# Antibody Fv edits against a Desulfobacula MarR-family regulator

The target is a DNA-binding transcriptional regulator of the MarR family from Desulfobacula.

Target sequence: MAEKKLLGYMLGKLHRLHLAAVKEKIKPLDIQPGHLPFIATLLDHETPMIQDDIGSHVFIDKSVAARGIDSLEKKGFLNRSINPENRRQKLVELTNMSRNIKQKLFDSLNKASEELLSALSPEEQDRLMDLLDRMLHGALKR

Starting Fv, numbered sequentially along each chain: VH: QVQLQESGAEVMKPGASVKISCKATGYIFTFYSIEWVKQRPGHGLEWIGEIYLLNGKTYYNEKFKGKATFTADTSSNTAYMQLSSLTSEDSAVYYCARRPSLSGYWGQGTTLTVSS VL: DIELTQSPATLSVTPGDSVSLSCRASQSVSDRLHWYQQKSHESPRLLIKYASESLSGIPSRFSGSGSGTDFTLSINSVETEDFGMYFCQQRVGLTATFGGGTKLEIK

Predicted structure:
């Protein structure tokens, strides 16, 4: 009897496998894998961001994001300051240490992704990324 | 390949409004901000502001508050800038660029001419 | 607002010359200063980021230096393709600003 494919189980398995590969590759950088979305977002943005925007940008609850950003600040990966144009907002920016490791970090992330993607042809990889993007757009319209 | 394609040149009368589009291809649209830049001859480049495409949040240079309005349509991967109450000082080339602008992805520019 | 002042406004040179373009900020921008090239009828092209960081695909004759308020873009042995406008940009906070530009033209 065929069982219905559950997307959540598939995503969960792939996510845990990807995290394991990422964790191995980034070990020298002393970054918790759960904090990577914040650093990656700031590296891609390359200028200060409002702290609350960082969490929503990566679909992580504000309080969880705040604790991760706090941990990264204590480790010297980022600095926080008060937004002079709105004193209720915190600005988050990367330190020079974080910018200096950008290439090494993204190389490590790409290698971790390749461990999963290498099972697919280049055409299948492109199709997969297109399908994932369409799923994200569909979900975000609500 | 990342590409930003802007809408064509516009000729407008003072007091009108115009909407400039910026269609993005080659990347996940909602993962990056789009920023807008004005260039007038003799005035250099002016940053107008940006829109965060994931949540629709906008930030404007104070000089352009009330003049420019950013929107986006994530189903068509297109960002928009509306300029209202046009004057001759709005005559310029307008660029969209993907944040970070340090990645070097800019639209080709949209020439706006406002003539009385 | 942070103002960026570029000098000279125009720089006339012969191909093969080496040149330096200046950008001065009204207050410290640390190393958050970036350089763009814009040729006639083209969009701006990033040359240097974070004052001195080189970019893949940009000729090595372009280099940047400075920190704080005083910044320099250097072009070793100008080539004919280098003529055009050069802008500095700062982004220490949410708002970016650009300098007025330096025109590099053939003598």
């Amino acid at each position: 009897m065929a069982e219905k494919k559950l997307l959540g189980y598939m995503l969960g398995k792939l996510h845990r496998l990807h995290l394991a590969a990422v964790k191995e590759k980034i070990k020298p950088l002393d970054i918790q894998p759960g904090h990577l979305p914040f650093i990656a977002t700031l590296l891609d943005h390359e200028t200060p961001m409002i702290q609350d925007d960082i969490g929503s940008h990566v679909f992580i609850d504000k309080s969880v994001a705040a604790r991760g950003i706090d941990s990264l600040e204590k480790k010297g990966f980022l600095n926080r300051s008060i937004n002079p144009e709105n004193r209720r907002q915190k600005l988050v920016e990367l330190t020079n240490m974080s910018r200096n490791i950008k290439q090494k970090l993204f190389d490590s992330l790409n290698k971790a992704s390749e461990e999963l993607l290498s099972a697919l042809s280049p055409e299948e990889q492109d199709r997969l990324m297109d399908l994932l993007d369409r799923m994200l757009h569909g979900a975000l319209k609500r | 390949q990342v590409q930003l394609q802007e809408s064509g040149a516009e000729v407008m009368k003072p007091g009108a409004s115009v909407k400039i589009s910026c269609k993005a291809t080659g990347y996940i649209f909602t993962f990056y901000s789009i920023e807008w830049v004005k260039q007038r001859p003799g005035h250099g480049l002016e940053w107008i502001g940006e829109i965060y495409l994931l949540n629709g949040k906008t930030y404007y240079n104070e000089k352009f508050k009330g003049k420019a309005t950013f929107t986006a349509d994530t189903s068509s991967n297109t960002a928009y800038m509306q300029l209202s109450s046009l004057t001759s000082e709005d005559s310029a080339v307008y660029y969209c660029a993907r944040r970070p602008s340090l990645s070097g992805y800019w639209g080709q520019g949209t020439t706006l001419t406002v003539s009385s | 607002d942070i103002e960026l002042t570029q000098s000279p406004a125009t720089l006339s040179v012969t191909p093969g010359d080496s040149v330096s373009l200046s950008c001065r900020a009204s207050q410290s921008v640390s190393d958050r200063l970036h350089w763009y090239q814009q040729k006639s009828h083209e969009s701006p092209r990033l040359l240097i980021k974070y004052a001195s960081e080189s970019l893949s695909g940009i000729p090595s004759r372009f280099s940047g230096s400075g920190s704080g308020t005083d910044f320099t873009l250097s072009i070793n042995s100008v080539e004919t393709e280098d003529f055009g406008m050069y802008f500095c940009q700062q982004r220490v906070g949410l708002t970016a600003t650009f300098g007025g530009g330096t025109k590099l033209e053939i003598k």

All structures and binding effects described here are computed, not measured.

## Step 1: light-chain K49R

The first edit replaces light-chain K49, a framework residue that forms a salt bridge with target E46 and lies near the like charge of target K102. Predicted binding by the K49R variant trails that of the template (the best design so far, here the starting Fv), and the edit is dropped.

The variant cannot be placed reliably on the target, so its contacts are unknown. Arginine keeps the positive charge, which suggests that the size and shape of the side chain also matter here.

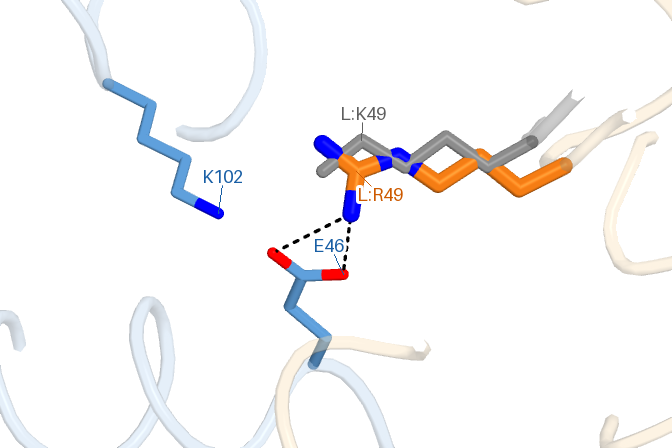
Light-chain K49R with target E46 and K102, showing the old side chain in gray, the new one in orange and target residues in blue. These views use one predicted model apiece and draw its polar contacts as dashes; some don't hold up in repeat predictions, and the text doesn't count them.

## Step 2: light-chain L94G

Light-chain L94, in CDR-L3, rests against target I50 in a loop and target L91 in a strand. In comparison to the template, the binder carrying L94G shows a large loss of predicted affinity, so leucine stays.

No dependable binding mode emerges. Glycine has no side chain to cover these hydrophobic residues and makes the backbone more flexible, and either effect could contribute.

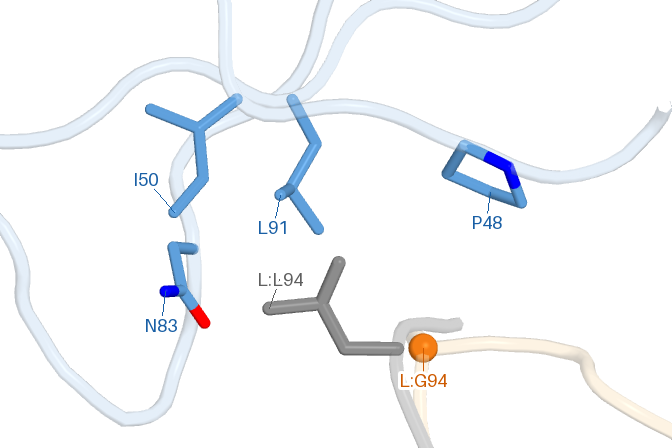
Light-chain L94G laid onto the template's pose, with target P48, I50, N83 and L91.

## Step 3: heavy-chain L102I

Heavy-chain L102, in CDR-H3, only grazes target E46. The edit modeled here is L102I, and it appears to leave binding essentially unaffected. It is not carried forward.

Isoleucine brushes target E46 and T47. Elsewhere, heavy-chain R99 gains a hydrogen bond to the backbone of target P48, and light-chain E53 gains a salt bridge with target R99. Meanwhile, heavy-chain Y52 loses its packing against target H45 and M49, and heavy-chain K57 its packing against target D53. These shifts may cancel, and so lightly engaged a side chain probably tolerates either isomer.

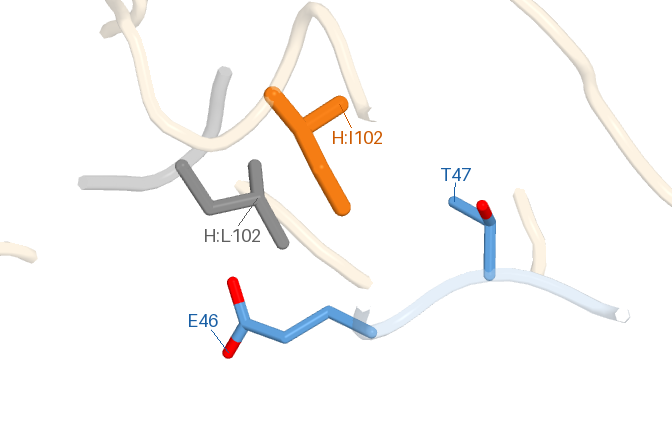
Heavy-chain L102I with target E46 and T47.

## Step 4: light-chain K49Y

This edit puts tyrosine in place of light-chain K49, the salt-bridge partner of target E46. The computed consequence for complex formation is a large loss, and the template keeps its lysine.

The model finds no convincing placement. A neutral ring cannot form the salt bridge and may crowd the site. Since arginine also falls short, though by less, both the charge and the slim shape of lysine seem to count.

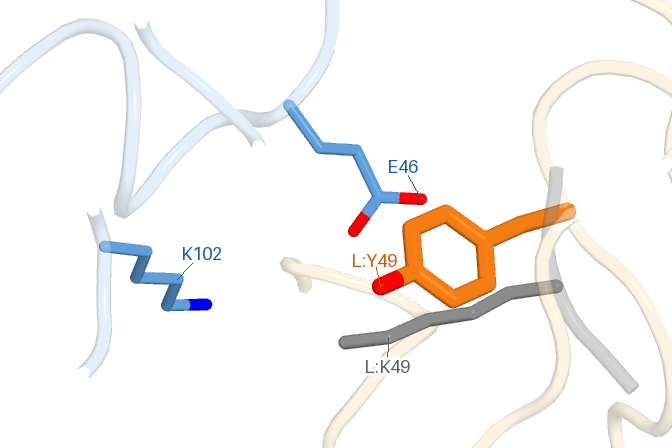
Light-chain K49Y with target E46 and K102.

## Step 5: light-chain Y50L

Light-chain Y50, in CDR-L2, hydrogen-bonds to the backbone of target E46 and lies against R99 in a target helix. What Y50L produces is weaker predicted binding, and the edit is set aside.

The variant's position on the target is uncertain. Leucine has neither a hydroxyl for the hydrogen bond nor a flat ring to lay against arginine. Either could explain the loss, and this edit does not separate them.

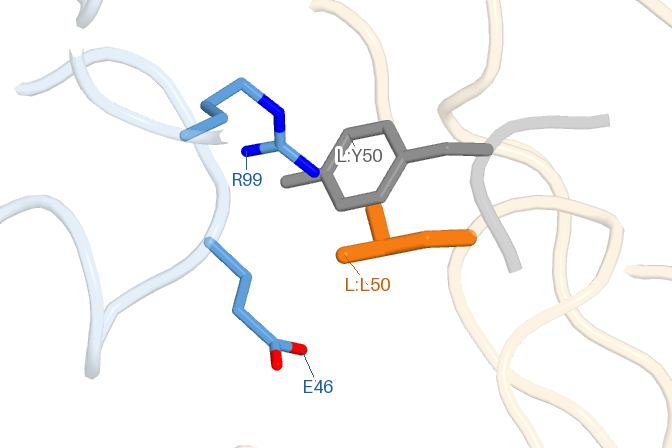
Light-chain Y50L with target E46 and R99.

## Step 6: light-chain G93P

Light-chain G93, in CDR-L3, makes only glancing contact with target P48. For the binder carrying G93P, the modeled association is strongly disfavored relative to the template, so glycine is retained.

There is no trustworthy structure to inspect, and so faint an original contact hardly explains the result. Proline restricts the backbone far more than glycine does, and it may distort the loop that presents the neighboring light-chain L94.

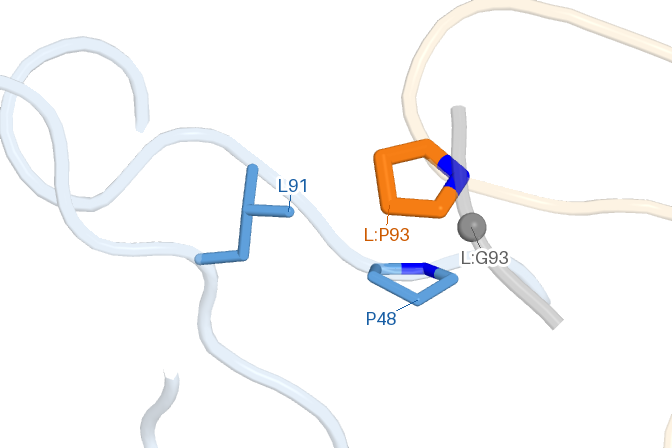
Light-chain G93P with target P48 and L91.

## Step 7: heavy-chain Y59V

Heavy-chain Y59, in CDR-H2, packs against target I50 and hydrogen-bonds to D53 in a target helix. Predicted binding by the Y59V variant falls below that of the template, which stays as it is.

The model does not settle on an arrangement for this complex. Valine is much shorter and has no hydroxyl, so it probably cannot serve the hydrophobic and acidic partners together as tyrosine does.

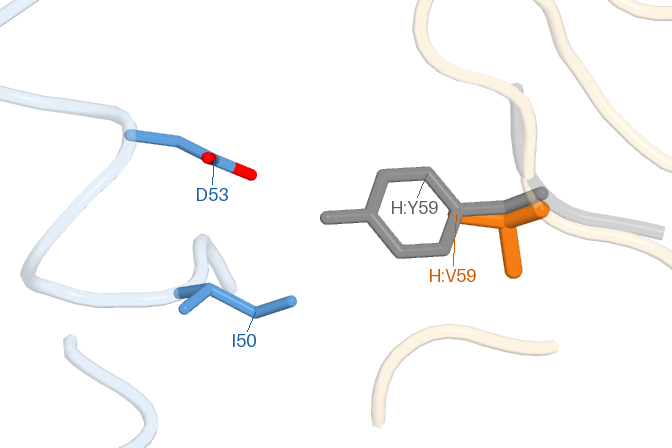
Heavy-chain Y59V with target I50 and D53.

## Step 8: light-chain L94I

Here isoleucine replaces light-chain L94, which lies against target I50 and L91. Compared with the template, the binder carrying L94I shows a gain in predicted affinity, and it becomes the new template.

Isoleucine keeps both partners and also reaches target M49. Elsewhere, heavy-chain Y59 now packs against target D53, and light-chain E53 forms a salt bridge with target R99. Branching closer to the backbone may suit this hydrophobic patch better at the same side-chain volume, though the more distant changes could contribute too.

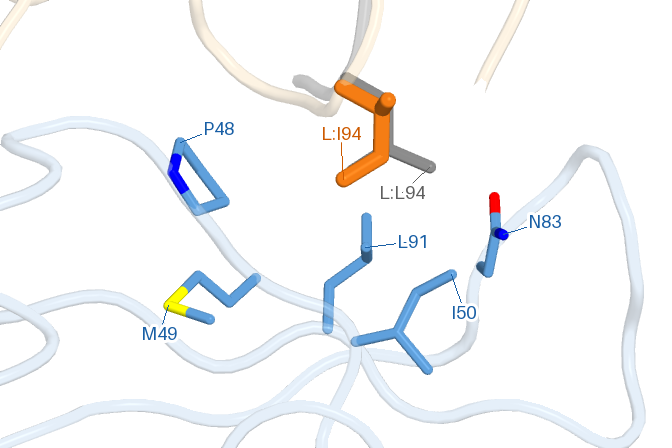
Light-chain L94I with target P48, M49, I50, N83 and L91.

## Step 9: heavy-chain R99T

Heavy-chain R99, in CDR-H3, packs against target H45 and hydrogen-bonds to that residue's backbone and to target T47. When R99T is modeled, it appears to leave binding about where it was, and the template keeps arginine.

Threonine retains the packing against target H45 but loses the hydrogen bonds, while heavy-chain P100 gains contact with the same histidine. The added packing may compensate, or the hydrogen bonds may be worth little because water can satisfy the same groups.

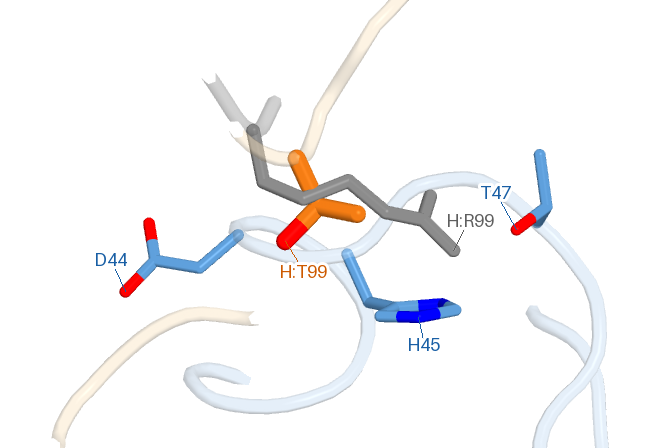
Heavy-chain R99T with target D44, H45 and T47.

## Step 10: light-chain I94F

Light-chain I94 now sits against target M49, I50 and L91, and this edit exchanges it for phenylalanine. The predicted effect on complex formation is a large loss, so isoleucine remains.

No reliable bound structure is obtained. The rigid ring is probably too bulky for the space. Together with the glycine result, this points to a site that needs filling with a medium-sized aliphatic side chain.

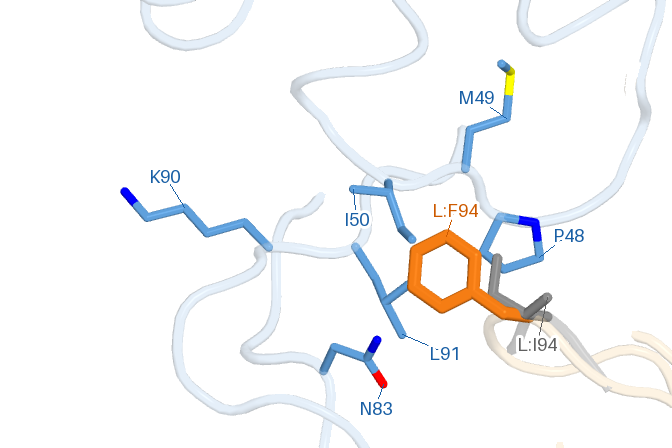
Light-chain I94F laid onto the template's pose, with target P48, M49, I50, N83, K90 and L91.

## Step 11: heavy-chain Y59W

In the current template, heavy-chain Y59 packs against target I50 and D53 and hydrogen-bonds to the latter. Y59W produces weaker computed binding and is not adopted.

Tryptophan only skims target I50, D53 and H57, and the hydrogen bond is gone. Heavy-chain Y52 gains packing against target H57 but loses it against M49 and D53, and heavy-chain T30 loses its packing against target H137. Because both valine and tryptophan do worse, tyrosine's particular reach and hydroxyl seem to matter more than bulk.

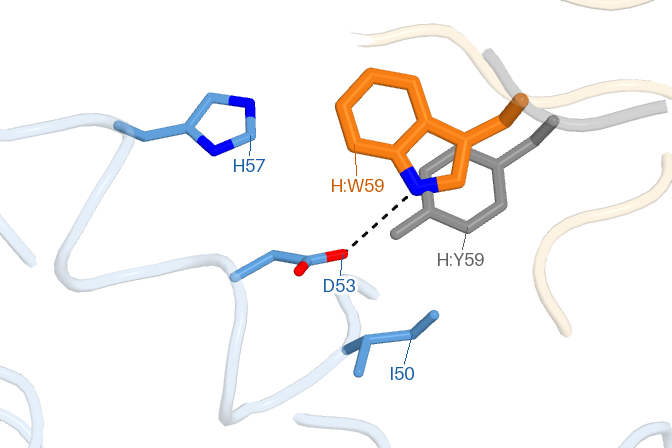
Heavy-chain Y59W with target I50, D53 and H57.

## Step 12: heavy-chain L54V

Heavy-chain L54, in CDR-H2, contacts target H57, F59 and L140. For the binder carrying L54V, the predicted association is favored over the template. This variant, which also retains light-chain L94I, becomes the template.

Valine still packs against target H57 and F59 but no longer reaches L140, and light-chain I94 loses its contact with target M49. These losses do not explain the gain. One possibility is that the shorter side chain lets CDR-H2 settle with less strain.

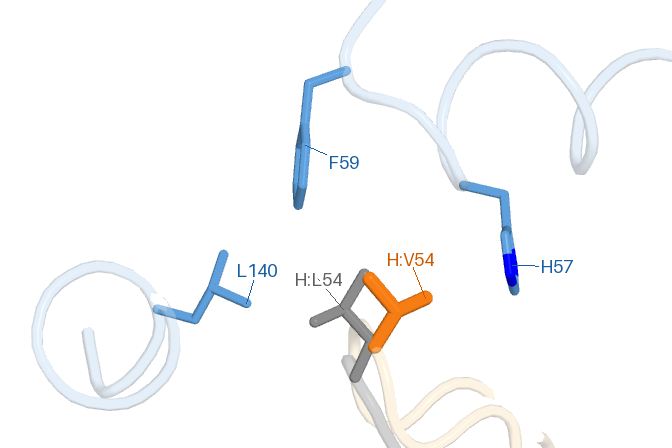
Heavy-chain L54V with target H57, F59 and L140.

## Step 13: heavy-chain Y32F

Heavy-chain Y32, in CDR-H1, leans on D44 in a target helix. Predicted binding by the Y32F variant resembles that of the template, so tyrosine stays.

Phenylalanine makes the same contact. The ring appears to do the work, with little contribution from the hydroxyl.

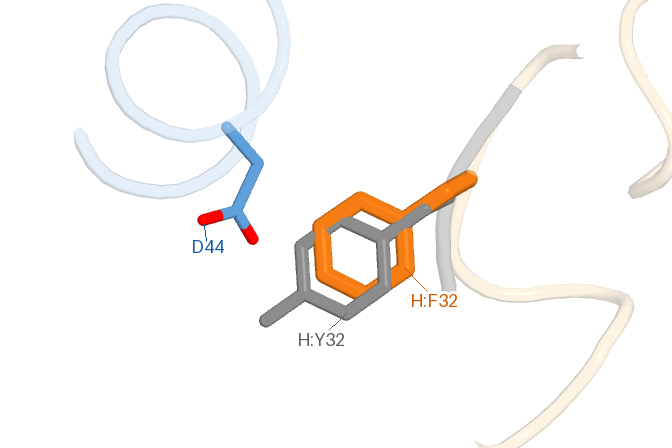
Heavy-chain Y32F with target D44.

## Step 14: light-chain S54L

Light-chain S54, in CDR-L2, has no persistent contact with the target. Relative to the template, the binder carrying S54L shows essentially no change in predicted affinity, and the edit is not kept.

Leucine does not engage the target either, so the position probably lies too far away for the added hydrophobic surface to matter.

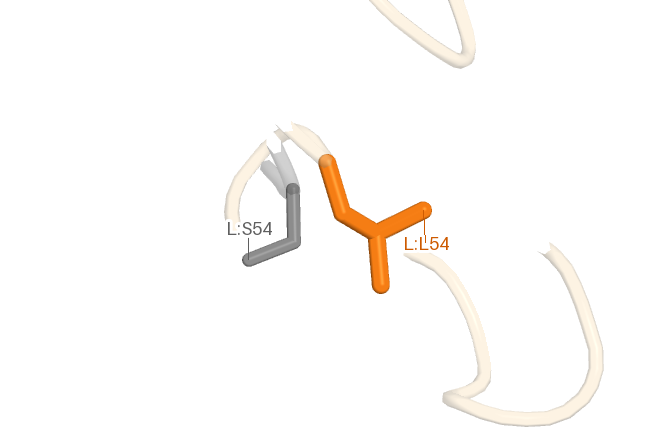
Light-chain S54L, with no target residue close enough to be drawn.

## The resulting design

The best design overall is the step 12 template, carrying light-chain L94I and heavy-chain L54V. Its predicted binding is far better than that of the starting Fv, although confidence in the modeled interface is only moderate.

Final sequence: VH: QVQLQESGAEVMKPGASVKISCKATGYIFTFYSIEWVKQRPGHGLEWIGEIYLVNGKTYYNEKFKGKATFTADTSSNTAYMQLSSLTSEDSAVYYCARRPSLSGYWGQGTTLTVSS VL: DIELTQSPATLSVTPGDSVSLSCRASQSVSDRLHWYQQKSHESPRLLIKYASESLSGIPSRFSGSGSGTDFTLSINSVETEDFGMYFCQQRVGITATFGGGTKLEIK

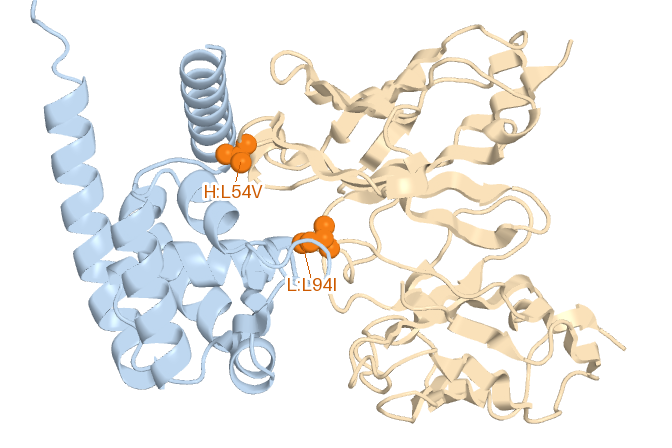
The whole final complex, with the target in pale blue, the binder in pale orange and the side chains that differ from the start as orange spheres.

## What this target wants from a binder

The predictions favor closely fitted aliphatic side chains at the hydrophobic patches. Against target I50 and L91, light-chain position 94 does best with isoleucine, followed by leucine. Against target H57 and F59, heavy-chain position 54 does better with valine than with leucine.

At the acidic residues, the predictions favor the original partners. Target E46 pairs with light-chain K49 through its side chain and with light-chain Y50 through its backbone. Heavy-chain Y59 suits target I50 and D53 by offering both a ring and a hydroxyl. Other modeled contacts, such as heavy-chain K57 with target D53 and light-chain R32 with target E93, remain untested by edits.

The edits to avoid, according to the predictions, are glycine or phenylalanine at light-chain 94, proline at light-chain 93, arginine or tyrosine at light-chain 49, leucine at light-chain 50, and valine or tryptophan at heavy-chain 59. Heavy-chain positions 32, 99 and 102 and light-chain position 54 each tolerate the replacement tried, without a predicted gain.